Interviewer: The target is a DUF3781 domain-containing protein from Streptococcus.

Target sequence: MKEILLASLDKFHTTDLGKVRLQKNLLLREENPVLWAKGFIQRSETKISHKEKNFYVSDNYIVLAINTSSYTIITGHKE

Starting binder: NALPRRFIRDLQKAIRILQRLIALVEGNSNLPQRTVDGVEGALLSLLILVVVIYVEAGKQDPKDPEVKEVFRLNRKAVRLAKKLNAAIDAYEAQ

Backbone model:
Amino acid sequence: MKEILLASLDKFHTTDLGKVRLQKNLLLREENPVLWAKGFIQRSETKISHKEKNFYVSDNYIVLAINTSSYTIITGHKE
Amino acid sequence: NALPRRFIRDLQKAIRILQRLIALVEGNSNLPQRTVDGVEGALLSLLILVVVIYVEAGKQDPKDPEVKEVFRLNRKAVRLAKKLNAAIDAYEAQ
């Protein structure tokens, strides 16, 4: 499952509101939240679950919601 | 095909929820933290719904009047989600 996401890294994007929510909820100082999300997915400790139309990429602290068919990073938050 | 009608119902419900949450946050200066956290969680869930419906409706016949209505409602829901996000930010900055 993680291999599918890693093979598709070039397809990832977010929405205007998704960018704002990622920056706010995850306290990102980086200019590009999509680039941060790609790095998060690549970390060895992150786990991926597939639920209905979305992948949920998580570690003990953070969850990202990513739409499976469009590769849209919808939002992210701290647990 | 019942899928566009289901999306219309889901978006109408999402819009009503967003409107009530905006009124709640804008109308109060002393909400319990658990209520603010619940509003944040609702916004997260509604953003996921709005994106999923946008993607799935894009796979449908664009000439179908019900699909056109889905996109109209989806644009409204996005506007309200942005407004709720701004209302939460303003509340938290006070």
């Amino acid at each position: 499952m993680k291999e599918i996401l890693l093979a598709s890294l070039d397809k990832f994007h977010t929405t205007d509101l998704g960018k704002v929510r990622l920056q706010k909820n995850l306290l990102l100082r980086e200019e590009n939240p999509v680039l941060w999300a790609k790095g998060f997915i690549q970390r060895s400790e992150t786990k991926i679950s597939h639920k209905e139309k979305n992948f949920y990429v998580s570690d003990n602290y953070i969850v990202l919601a990513i739409n499976t068919s469009s590769y849209t990073i919808i939002t992210g938050h701290k647990e | 095909n019942a899928l566009p009608r289901r999306f219309i119902r889901d978006l109408q419900k999402a819009i009503r929820i967003l409107q009530r949450l905006i009124a709640l946050v804008e109308g109060n200066s002393n909400l319990p933290q658990r209520t603010v956290d619940g509003v944040e969680g609702a916004l997260l869930s509604l953003l996921i719904l709005v994106v999923v419906i946008y993607v799935e409706a894009g796979k449908q016949d664009p000439k179908d009047p019900e699909v056109k209505e889905v996109f109209r409602l989806n644009r409204k829901a996005v506007r309200l989600a942005k407004k709720l996000n701004a209302a939460i930010d303003a509340y938290e900055a006070q």

Designer: All structures and changes in binding described here are computed predictions, not measurements.

Interviewer: The first candidate is p.Val52Asn, in the binder's second helix, where the valine rests against target Lys53. How does it fare?

Designer: It is predicted to bind far better, and becomes the template for the next mutation. Asn52 still lies against Lys53 and adds hydrogen bonds to target Asn54 and Asn67. Its amide probably satisfies polar neighbours to which valine has nothing to offer.

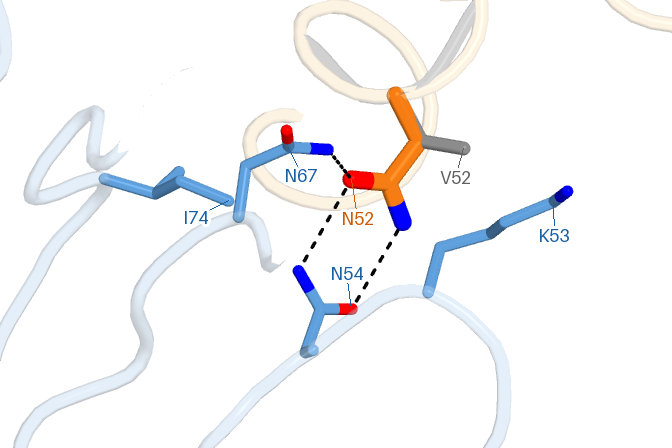
Binder mutation p.Val52Asn, with the old side chain in gray, the new one in orange and target Lys53, Asn54, Asn67 and Ile74 in blue. Each close-up shows one of several predicted models, with close polar atoms joined by dashes; the text counts only contacts that most of the models share.

Interviewer: In helix 3, binder Asn85 touches target Leu17 and hydrogen-bonds to target Arg21. What about p.Asn85Glu?

Designer: That ranks far worse than the template, so Asn85 stays. The glutamate keeps the Leu17 contact and forms salt bridges with target Arg21 and Lys24, but binder Lys59 loses its hydrogen bond to target Ser69. Accommodating the longer side chain may shift the binder at a cost elsewhere.

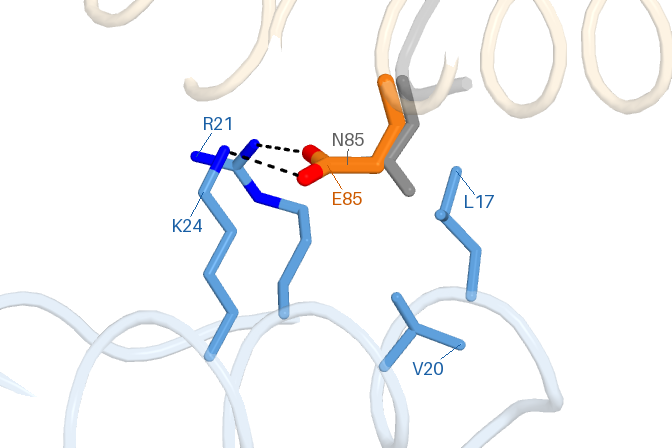
Binder mutation p.Asn85Glu beside target Leu17, Val20, Arg21 and Lys24.

Interviewer: And p.Asn85Asp, replacing the same asparagine next to target Leu17 and Arg21?

Designer: Predicted binding is about the same, and the template stands. Aspartate touches target Leu17 and Arg21 and pairs with the charges of Arg21 and Lys24. Meanwhile, binder Glu40 and Glu92 lose their bridges to Lys24, and binder Leu44 parts from target His77, so gains and losses may cancel. Since aspartate is tolerated, glutamate's problem is probably its length.

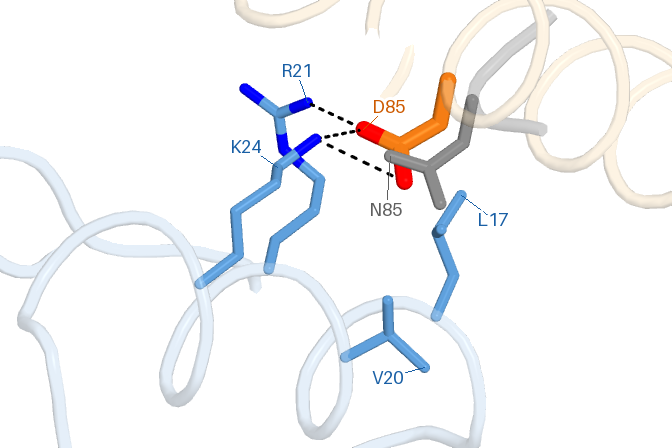
Binder mutation p.Asn85Asp beside target Leu17, Val20, Arg21 and Lys24.

Interviewer: Binder Glu56, in helix 2, lies against target Lys53 and forms a salt bridge with it. What does p.Glu56Asp do?

Designer: It is expected to enhance affinity, and joins p.Val52Asn in the template. Asp56 makes the same kinds of contact with Lys53, so the contacts alone don't explain the gain. A shorter side chain may give up less freedom in holding the lysine.

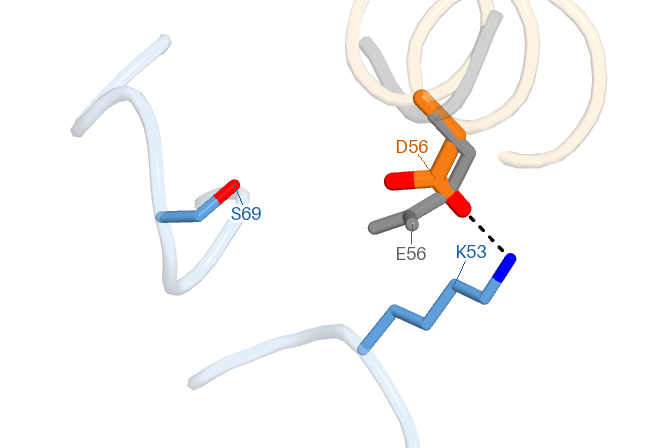
Binder mutation p.Glu56Asp with target Lys53 and Ser69.

Interviewer: Next is p.Glu40Arg, in the same helix. The glutamate forms salt bridges with target Arg21 and Lys24.

Designer: This candidate ranks far worse and is set aside. It cannot be placed reliably on the target, so its new contacts are unknown. The likely cause is repulsion, with a positive side chain now facing a positive patch.

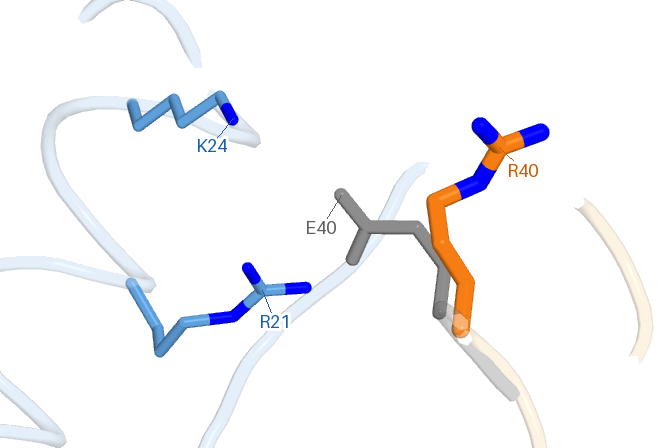
Binder mutation p.Glu40Arg with target Arg21 and Lys24.

Interviewer: Binder Ile88, in helix 3, only grazes target Lys24. How does p.Ile88Val compare?

Designer: It ranks level with the template, which keeps isoleucine. Valine brushes Lys24 just as lightly, so the missing methyl group probably contributes little to the interface.

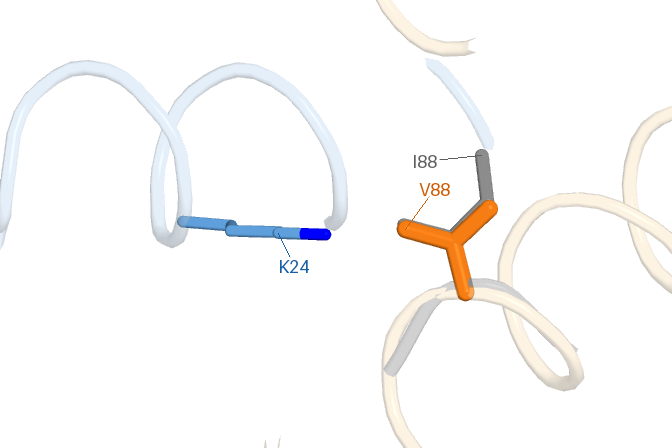
Binder mutation p.Ile88Val near target Lys24.

Interviewer: Binder Asn52 sits against target Lys53 and hydrogen-bonds to target Asn54 and Asn67. What happens with p.Asn52Lys?

Designer: It is expected to reduce affinity sharply, and Asn52 is retained. No dependable bound arrangement emerges. Lysine presumably cannot reproduce the hydrogen bonding of a compact amide, and it brings a positive charge close to Lys53. Taken with valine's result, this suggests that the site prefers a short polar group.

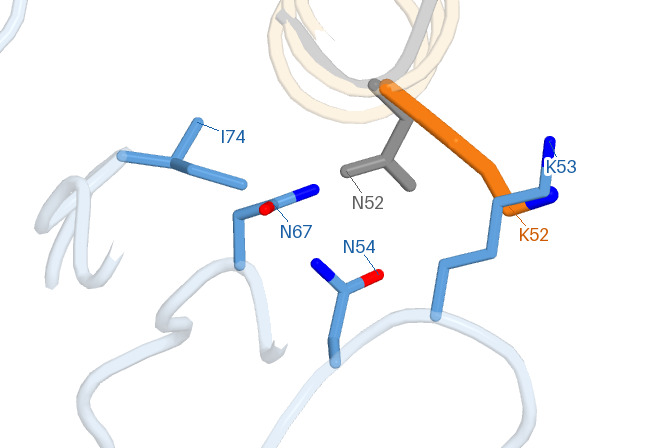
Binder mutation p.Asn52Lys, laid onto the template's pose, with target Lys53, Asn54, Asn67 and Ile74.

Interviewer: In helix 3, binder Lys82 forms a salt bridge with target Asp16 and leans on target Leu17. What of p.Lys82Arg?

Designer: Expected affinity hardly moves, so lysine stays. Arginine preserves the bridge to Asp16 and the contact with Leu17. Either residue seems to supply what suits this spot, a positive tip on a hydrocarbon stem.

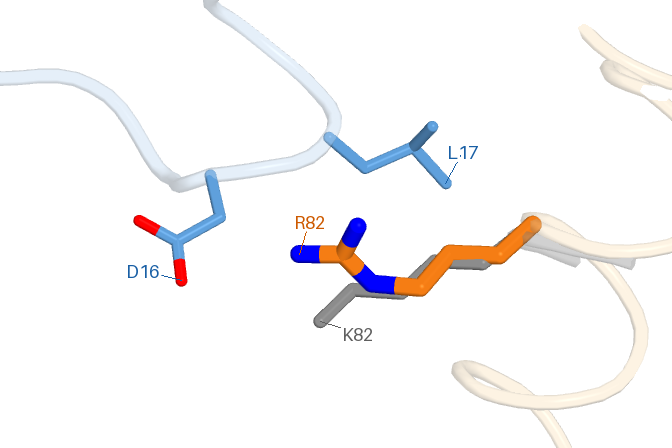
Binder mutation p.Lys82Arg beside target Asp16 and Leu17.

Interviewer: Then p.Leu44Asp, in helix 2, where the template's leucine contacts target Thr75.

Designer: The candidate is predicted to bind better, and the mutation is carried forward. Asp44 stays against Thr75, hydrogen-bonds to it and to target Asn25, and forms a salt bridge with target Arg21. Nearby, binder Ile48 gains contact with Thr75, while binder Leu47 loses contact with Arg21. These surroundings are polar and positively charged, which probably suits a small acid better than a hydrophobic side chain.

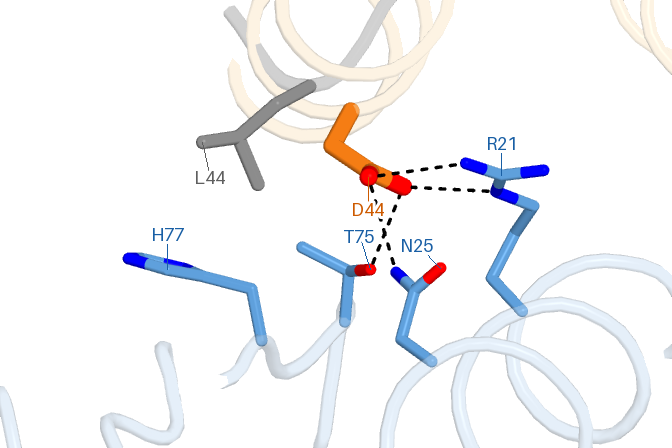
Binder mutation p.Leu44Asp among target Arg21, Asn25, Thr75 and His77.

Interviewer: On this template, binder Glu40 still pairs with target Arg21 and Lys24. How does p.Glu40Gln do?

Designer: It ranks about the same and is not adopted. Glutamine gives up the salt bridges but hydrogen-bonds to Arg21, including through a backbone contact. A negative charge therefore seems dispensable here, at least with binder Asp44 present, although the arginine candidate suggests that a positive one is poorly tolerated.

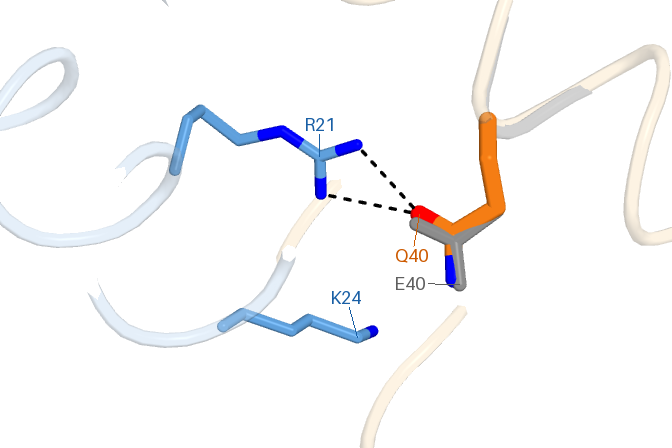
Binder mutation p.Glu40Gln with target Arg21 and Lys24.

Interviewer: What does p.Asn85Asp do now that the template has Asp44 and Asp56? The asparagine still touches target Leu17 and hydrogen-bonds to target Arg21.

Designer: Again there is no appreciable change in predicted binding, and Asn85 remains. Aspartate keeps the Leu17 contact and bridges to target Arg21 and Lys24, while binder Glu92 loses its bridge to Lys24. The binder's acids may be competing for the same lysine.

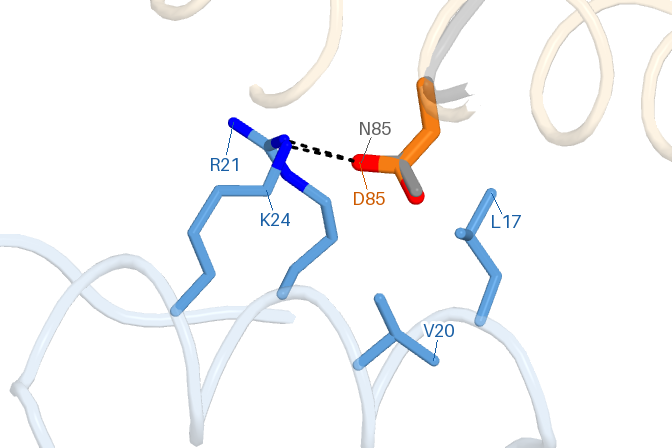
Binder mutation p.Asn85Asp on the updated template, with target Leu17, Val20, Arg21 and Lys24.

Interviewer: Binder Ile48, in helix 2, nestles against Ala65, Ile74 and Thr75 on the target's strands. What comes of p.Ile48Met?

Designer: The two designs rank about equally, so isoleucine is kept. Methionine reaches Ala65 and Ile74 but no longer Thr75. Its flexible nonpolar chain probably covers the patch well enough.

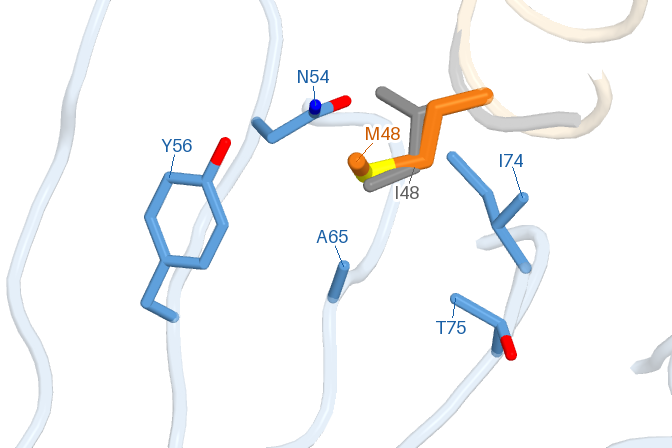
Binder mutation p.Ile48Met with target Asn54, Tyr56, Ala65, Ile74 and Thr75.

Interviewer: And p.Ile48Val, shortening that isoleucine over target Ala65, Ile74 and Thr75?

Designer: This too is predicted to bind about as well, leaving the template unchanged. Valine retains only the contact with Ile74. Every residue tried here reaches Ile74, so that may be the contact that matters most.

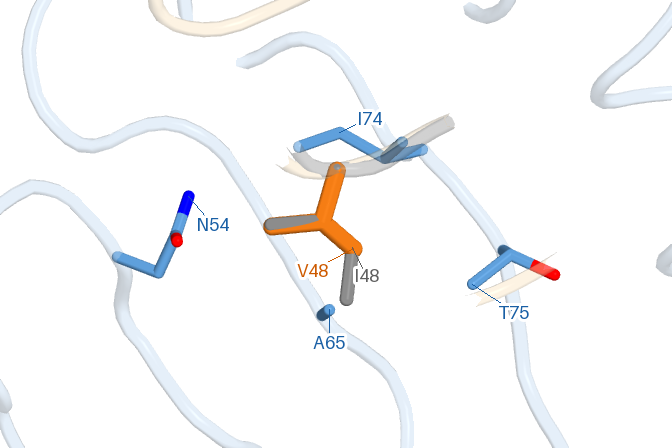
Binder mutation p.Ile48Val with target Asn54, Ala65, Ile74 and Thr75.

Interviewer: In helix 3, binder Asp89 forms a salt bridge with target Lys24. How about p.Asp89Tyr?

Designer: Affinity is expected to stay much the same, and the template keeps aspartate. Tyrosine lies against target Val20 and Lys24, and that packing plausibly makes up for the lost charge pair.

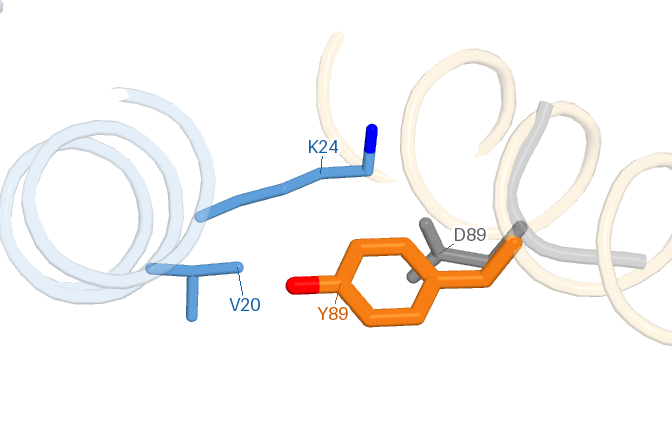
Binder mutation p.Asp89Tyr beside target Val20 and Lys24.

Interviewer: Binder Glu66, also in helix 3, makes no lasting contact with the target. What is the result of p.Glu66Arg?

Designer: The ranking is essentially unchanged, and the mutation is left out. Arginine finds no steady partner on the target either. The same charge reversal ranks far worse at binder position 40, which suggests that its effect depends on what the side chain faces.

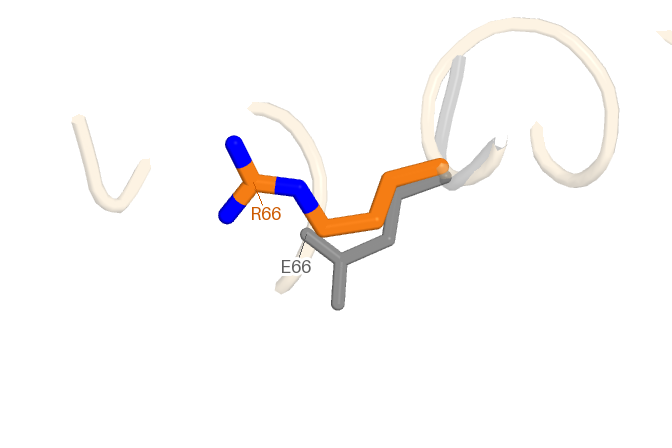
Binder mutation p.Glu66Arg, with no target residue close enough to be drawn.

Interviewer: Binder Ala81, in the same helix, makes only glancing contact with target Leu17. What does p.Ala81Leu bring?

Designer: It ranks alongside the template, so alanine stays. Leucine also just skims Leu17, and binder Lys82 stops resting against that residue. The added bulk apparently finds no useful surface to cover.

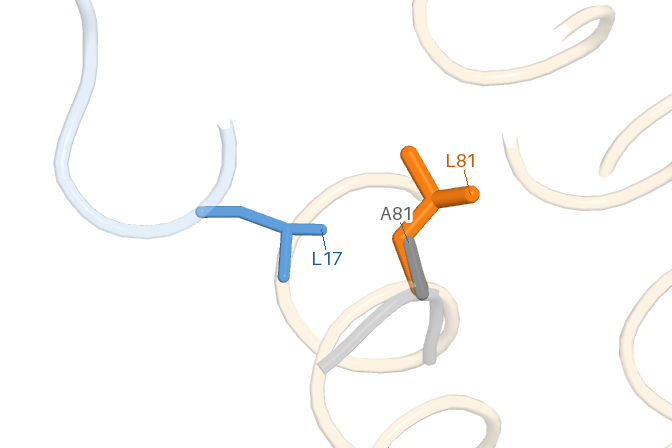
Binder mutation p.Ala81Leu near target Leu17.

Interviewer: Which design ranks best overall?

Designer: The template carrying p.Leu44Asp/p.Val52Asn/p.Glu56Asp. It is predicted to bind far better than the starting binder, and its interface is modelled with confidence.

Its sequence: NALPRRFIRDLQKAIRILQRLIALVEGNSNLPQRTVDGVEGALDSLLILVVNIYVDAGKQDPKDPEVKEVFRLNRKAVRLAKKLNAAIDAYEAQ

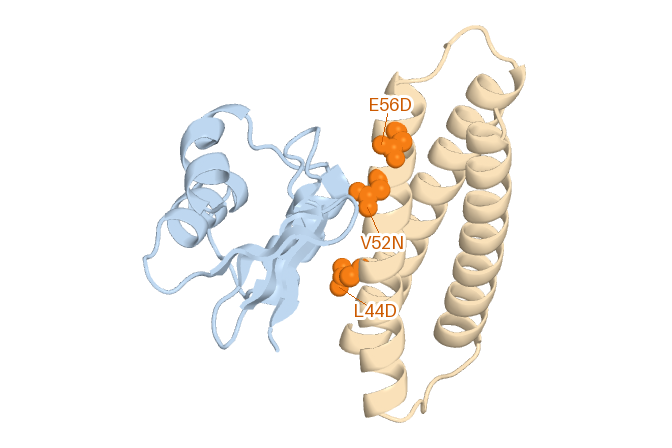
The whole final complex, with the target in pale blue, the binder in pale orange and the side chains of p.Leu44Asp/p.Val52Asn/p.Glu56Asp as orange spheres.

Interviewer: So what does this target want from a binder?

Designer: The predictions favor short polar side chains at particular sites along the binder's second helix. Asn52 offers an amide to target Asn54 and Asn67, Asp56 pairs with target Lys53, and Asp44 engages target Arg21, Asn25 and Thr75.

Alongside them runs a nonpolar strip of binder Leu43, Leu47, Ile48, Val51 and Val55, covering a surface that includes target Leu17, Ala65, Thr72 and Ile74. Of these, only position 48 is varied, and it accepts isoleucine, methionine or valine. Binder Lys59 adds a hydrogen bond to target Ser69.

Facing the target's helical residues, the models place lysine or arginine at binder position 82, next to target Asp16. Target Arg21 and Lys24 are met by acids or amides on the binder: glutamate or glutamine at 40, asparagine or aspartate at 85, glutamate at 92, and aspartate at 89, where tyrosine also serves.

The predictions argue against arginine at binder position 40, lysine or valine at 52, and glutamate at 85. They also favor judging a new salt bridge by the whole interface, since it can come at the expense of contacts elsewhere.